# Nanobody variants against a DUF1904 domain-containing protein

The target was a DUF1904 domain-containing protein from Pseudobdellovibrionaceae.

Target sequence: MPHIRIRSLSDSAVQDLSASLPTELAKILNTPEDNFTIEKIATTFYRHGKSLPDGEGDPMIEFLWFDRGSEIRDAAAKKVTDLVRQHTTSEYIAVVFANLPPDHYYENGVKF

Starting nanobody, numbered sequentially: EVQLVESGGGLVQAGGSLRLSCVASGITVEHSYLAWYRQPPGNERDWVATIHWSKTYYADSVKGRFTVSRDNAKNTLYLQMNSLEPEDTATYYCWDEARNIWGQGTLVTVSS

Folding the sequences together gives this model.
């Protein structure tokens, strides 16, 4: 853990980020690279009655993680933004953190 | 409440060995995501080793010399440190990733 969900980037961009994100975030998050799970979520965004098909919206990067405080979160958000900019022309990159209570997380049916 | 208490540090000559212990309460070490970190004098904390289920992970600088393990009956995490070098001098901490809880640390000094 963390689990990273990526919206509005191409398959090839997510593939490249799946290599760089764990490498660049491991020390910042105090976790080994093997703990990272990364997925692409195909998404259609809507703005003012107009659809933006998958890949045409602004990138959105969502962390499901155990909270590490604001200092680490800020450093992670900056690093993610820097890496994602290499894969998009969008002026907006959103990074969102969803904190998991440890007792709401299960592996192999066992509470963490 | 979760507490982590490290012990087993001390002064050792280069090439020597030490075993560190981290006794946990309020969590079960068998199911937890637990790690060893170290903080050399005047430096940041660096990741050393992690154990999760049956998987172990090591920083490159300690691979082949250090072994992380646990004793579930004693609810204790261990770090076996062999072939110690002066660069291994640090305060060693055990860390619960899910709750972001650190022990108080145990000092290891490796003399040349």
């Amino acid at each position: 853990m963390p689990h990273i969900r990526i919206r509005s980037l191409s398959d090839s961009a997510v593939q490249d980020l799946s290599a760089s994100l764990p490498t660049e975030l491991a020390k910042i998050l105090n976790t080994p690279e093997d703990n990272f799970t990364i997925e692409k979520i195909a998404t259609t965004f809507y703005r003012h009655g107009k659809s933006l098909p998958d890949g045409e919206g602004d990138p959105m990067i969502e962390f499901l993680w155990f909270d590490r405080g604001s200092e680490i979160r800020d450093a992670a958000a900056k690093k993610v933004t820097d890496l994602v900019r290499q894969h998009t022309t969008s002026e907006y990159i959103a990074v969102v953190f969803a904190n998991l209570p440890p007792d709401h997380y299960y592996e192999n049916g066992v509470k963490f | 409440e979760v507490q982590l208490v490290e012990s087993g540090g001390g002064l050792v000559q280069a090439g020597g060995s030490l075993r560190l212990s981290c006794v946990a309460s309020g969590i079960t070490v068998e199911h937890s995501y637990l790690a060893w970190y170290r903080q050399p004098p005047g430096n940041e904390r660096d990741w050393v080793a992690t154990i999760h289920w049956s998987k172990t992970y090591y920083a490159d600088s300690v691979k082949g010399r250090f072994t992380v393990s646990r004793d579930n009956a004693k609810n204790t995490l261990y770090l076996q440190m062999n072939s110690l070098e002066p660069e291994d001098t640090a305060t060693y901490y055990c860390w619960d990733e899910a709750r972001n809880i650190w022990g108080q640390g145990t000092l290891v000094t490796v003399s040349s």

All structures and binding outcomes reported here were computed, and none was measured.

## CDR3 and the neighbouring loops

For the E97->I + A98->G + R99->L variant, binding was expected to be weaker than that of the parent, here the starting design. In the parent, E97 hydrogen-bonded to target T31 and N35 and formed a salt bridge with R68. A98 rested against target F66, P102 and F112, while R99 touched P102 and hydrogen-bonded to the F112 backbone. The variant could not be placed reliably, perhaps because it lacked these polar side chains.

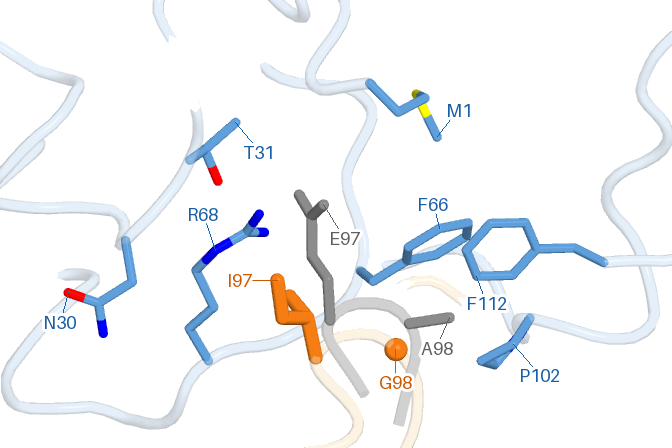
E97->I and A98->G near target T31, F66, R68 and F112, with old side chains gray, new ones orange and target residues blue. The close-ups each come from a single predicted structure, whose polar contacts are dashed; some don't hold up in repeat predictions, and the text doesn't count them.

H52->L + E97->D loosened the predicted hold on the target and left the binding mode uncertain. Leucine could not reproduce the hydrogen bond from H52 to target E107. Aspartate kept the charge of E97 but may have been too short to reach the same partners.

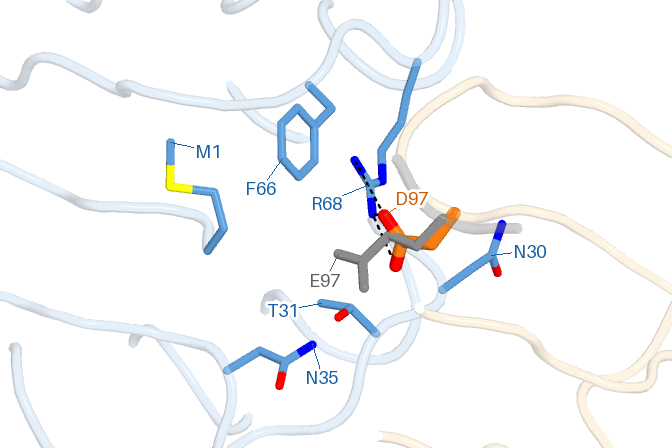
E97->D near target T31, N35 and R68.

The Y33->E + E97->D + R99->H variant showed reduced predicted binding, again without a dependable structure. Y33 had lain against target N35 and F112, and glutamate was probably a poor substitute beside an aromatic ring. The shorter side chains at 97 and 99 may also have contributed.

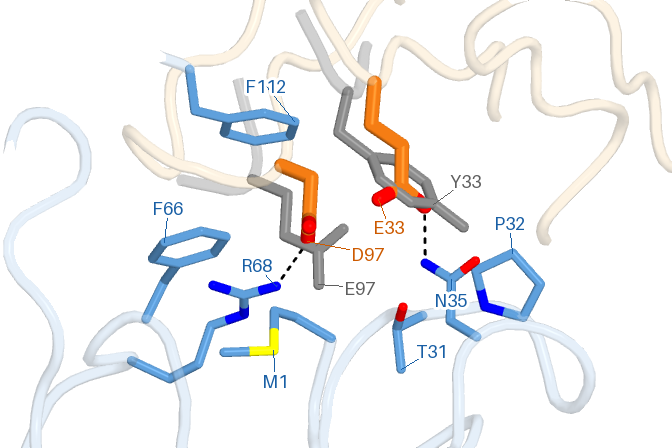
E97->D and Y33->E near target N35, R68 and F112.

For H31->F + W95->N + R99->Y, binding was expected to fall below the parent's. H31 had contacted target V110, W95 had covered target N30, and R99 had bonded to the target backbone. With no reliable model of the variant, the loss could not be traced to one mutation.

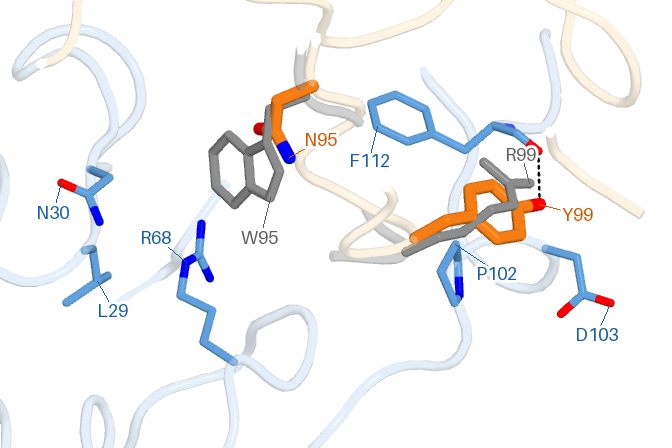
R99->Y and W95->N near target N30, P102 and F112.

Y57->F + E97->P + R99->F weakened the modelled hold and gave no well-defined complex. Y57, which lay against target P32 and D34, lost only its hydroxyl. Proline removed the polar side chain at 97 and may have distorted CDR3, while phenylalanine could not donate R99's hydrogen bond. The starting design remained the parent.

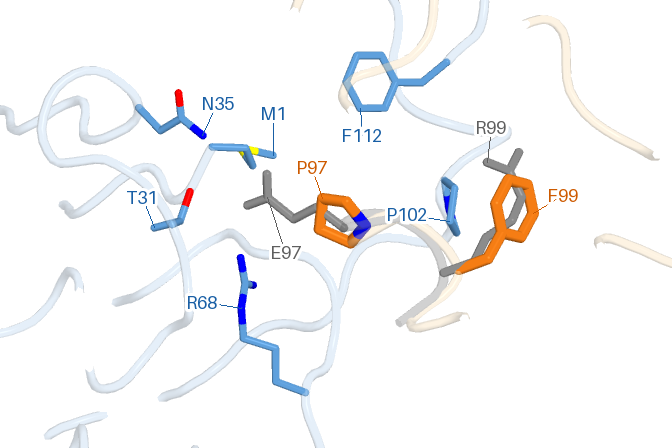
E97->P and R99->F near target N35, R68 and F112, with the variant overlaid on the parent's pose.

## The surface around target N35 and E107

The Y33->K variant showed improved predicted binding and became the parent. Where tyrosine had only packed against target N35, lysine hydrogen-bonded to it while still contacting F112. Its hydrocarbon stem and terminal amine plausibly suited this mixed surface. Elsewhere, the backbone of binder R45 gained a hydrogen bond to target N30, although W95 lost contact with N30 and E97 lost its bond to T31.

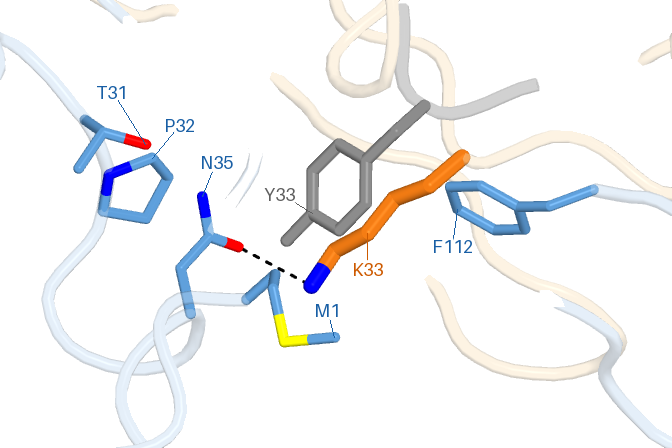
Y33->K near target N35 and F112.

For K33->Y + T50->M + E97->R, binding was expected to be stronger than the parent's, and all three mutations were carried forward. The restored tyrosine contacted target F112 but gave up lysine's bond to N35. M50 packed against target P32, which threonine had only grazed. R97 replaced a by then weakly engaged glutamate and hydrogen-bonded to target N35 and the M1 backbone, despite lying near the like charge of R68. Binder W47 also gained contacts with target N30 and T31. The longer reach at 50 and 97 may explain the gain, though neither mutation was isolated.

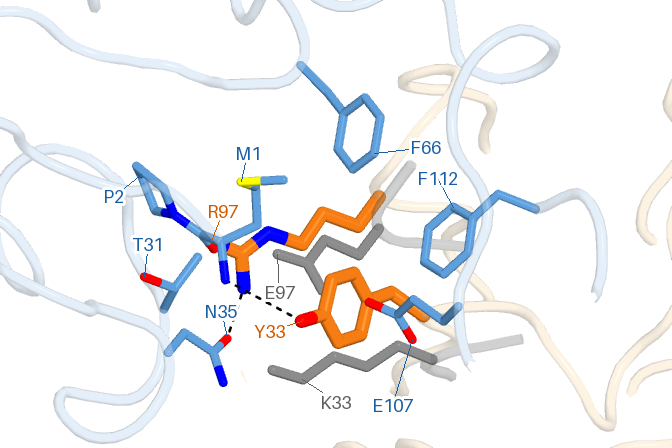
E97->R and K33->Y near target M1, N35 and F112.

M50->T + H52->R left the predicted hold much looser, with no reliable placement. The mutations shortened the side chain against target P32 and replaced the histidine bonded to E107. Arginine could in principle pair with glutamate, but may have been too long here. Because T50 had been tolerated in earlier parents, R52 was the likelier cause.

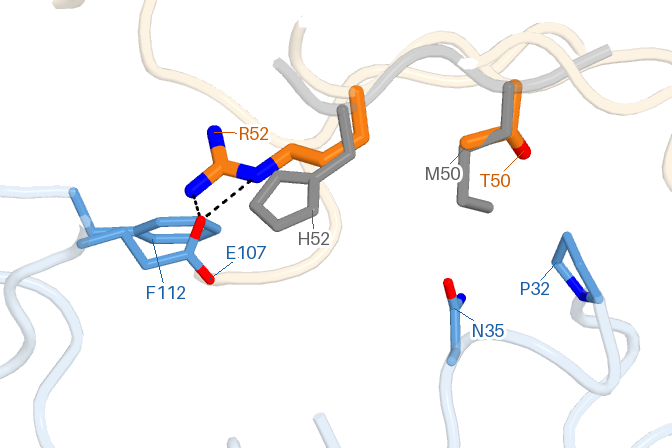
H52->R and M50->T near target P32 and E107.

The H52->P + A98->Y variant showed greatly reduced predicted binding and no credible complex. Proline could not donate a hydrogen bond to target E107, and tyrosine may have crowded the space that alanine occupied among target F66, P102 and F112.

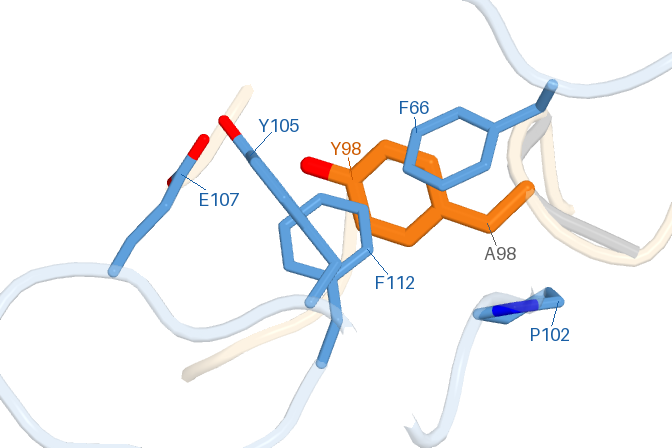
A98->Y near target F66, P102 and F112, with the variant overlaid on the parent's pose.

## The patch around target F66, R68 and F112

For Y33->G + R97->P + A98->K, binding was expected to be far weaker than the parent's. Glycine removed the ring contacting target F112, proline removed the side chain bonded to M1 and N35, and lysine introduced charge at a nonpolar site. The structure was too uncertain to separate these effects.

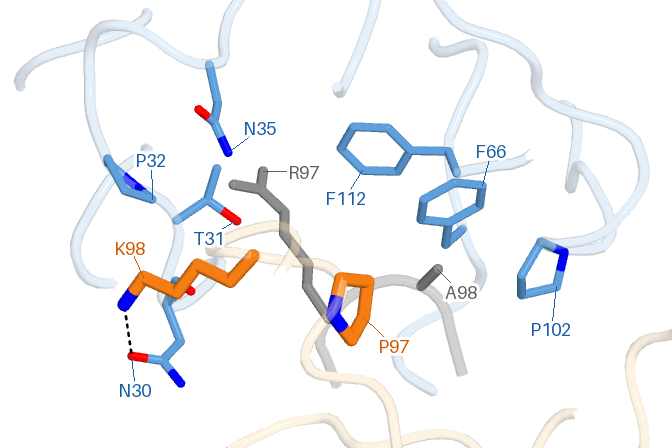
R97->P and A98->K near target N35, F66 and F112.

R99->L + N100->Q sharply loosened the predicted hold, and the binding mode was unresolved. N100 had only brushed target D67 and R68, so losing the bond from R99 to the target F112 backbone seemed the more plausible explanation.

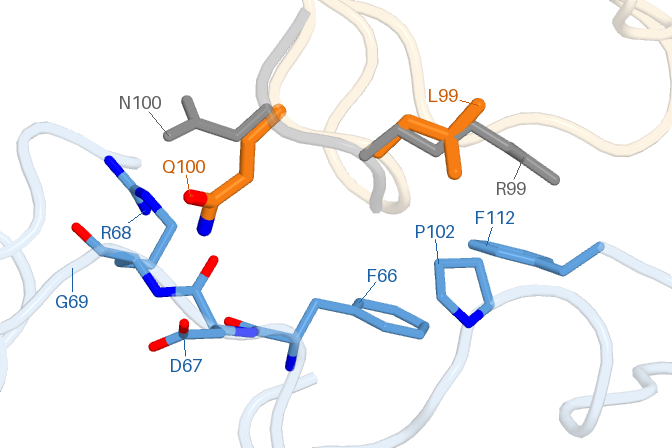
N100->Q and R99->L near target D67, R68 and F112, with the variant overlaid on the parent's pose.

The Y33->F + W53->R + A98->H variant showed much poorer predicted binding and could not be positioned with confidence. Phenylalanine preserved a ring at 33. Arginine, however, replaced a tryptophan that hydrogen-bonded to target E107 and packed against E107 and N108, and histidine added bulk at 98. Either change could have been costly.

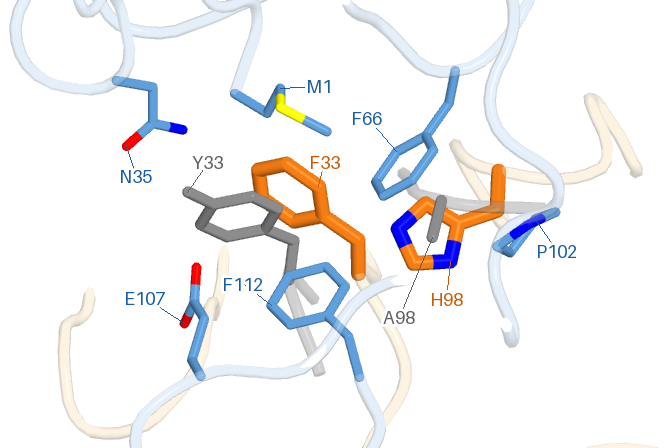
A98->H and Y33->F near target F66, P102 and F112.

For Y57->H + R97->W, binding was expected to be weaker than the parent's. H57 kept the contact with target P32 and gained a hydrogen bond to D34. W97 packed against target M1, N35 and F66 and bonded to R68 through its own backbone, but lacked arginine's hydrogen bonds to M1 and N35. That loss may have outweighed the new contacts, although the mutations were not tested separately.

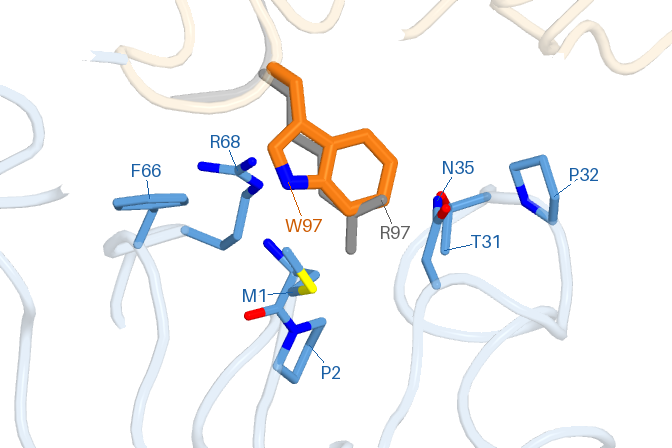
R97->W near target M1, N35, F66 and R68.

S32->I + R97->H tightened the predicted hold, and this variant became the parent. Serine had made no consistent contact, whereas I32 packed against target F112. H97 lost arginine's bond to target N35 but kept the one to the M1 backbone. It also packed against M1 and F66 and hydrogen-bonded to R68 through both backbone and side chain. Binder H31 gained contact with target F112 and a bond to the K111 backbone, W95 reached T31, and W47 stopped packing against N30. Better coverage of F112 and relief of charge repulsion near R68 may both have helped.

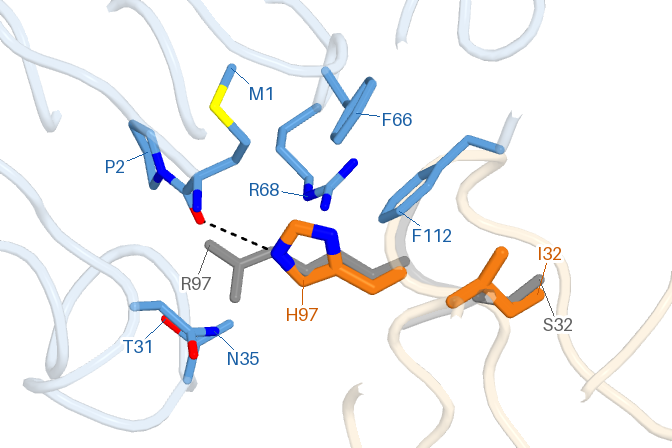
R97->H and S32->I near target M1, F66, R68 and F112.

## Contacts with the target's C-terminal segment

The W53->F variant showed greatly reduced predicted binding. Tryptophan had hydrogen-bonded to target E107 and packed against E107, N108 and V110, whereas phenylalanine kept only the packing on E107. Binder H52 gained contact with target F112, but H31 lost its hold on K111 and F112. This single mutation suggested that the indole's breadth, its NH donor or both were important.

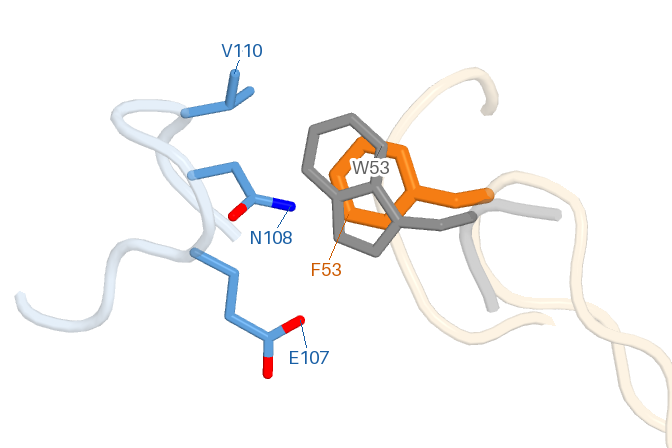
W53->F near target E107, N108 and V110.

For A98->I, binding was expected to be far weaker than the parent's. Isoleucine touched the same target residues as alanine: F66, P102 and F112. Binder H52 and W53 gained contact with F112, but H31 lost its bond to the target K111 backbone, Y57 left P32, and W95 left T31. The branched side chain probably shifted the binder out of its former fit.

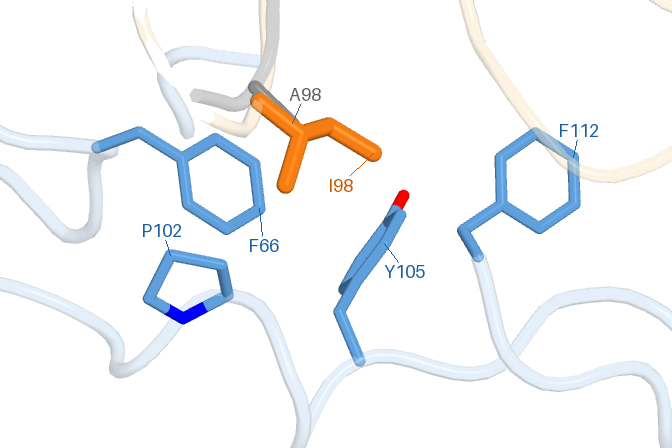
A98->I near target F66, P102 and F112.

## The resulting interface

The best design carried S32->I + T50->M + E97->H relative to the start. It was predicted to bind far better, and its interface was modelled with confidence.

Final sequence: EVQLVESGGGLVQAGGSLRLSCVASGITVEHIYLAWYRQPPGNERDWVAMIHWSKTYYADSVKGRFTVSRDNAKNTLYLQMNSLEPEDTATYYCWDHARNIWGQGTLVTVSS

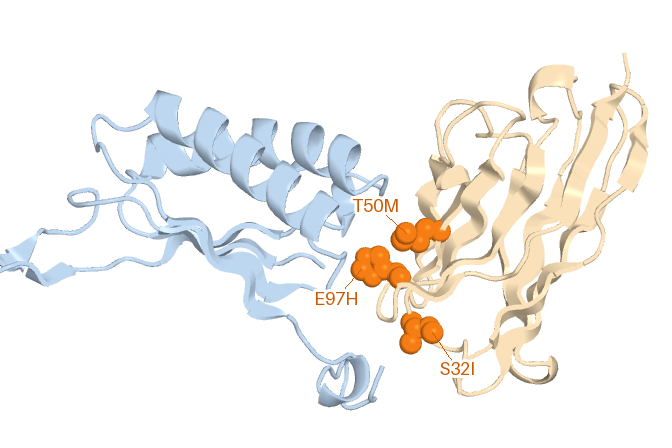
The final complex, with the target pale blue, the binder pale orange and side chains differing from the start shown as orange spheres.

The predictions favored a binder that surrounded target F112, using H31, I32, Y33 and A98, with R99 bonded to its backbone. Lysine also served at 33, where it could bond to target N35. Position 97 was best served by histidine, which could both pack and hydrogen-bond among target M1, F66 and R68, although it arrived together with I32. Target E107 was met by hydrogen bonds from H52 and W53. Along the target's N30 to P32 stretch, binder W47, M50, Y57 and W95 supplied broad or nonpolar side chains, while Y37 and the backbones of R45 and W47 bonded to N30.

The clearest changes to avoid were shrinking W53 to phenylalanine and enlarging A98 to isoleucine, each of which alone greatly weakened predicted binding. Other replacements of A98, any tested replacement of H52 or R99, and proline or aspartate at 97 were also disfavored, but only in combination with other mutations.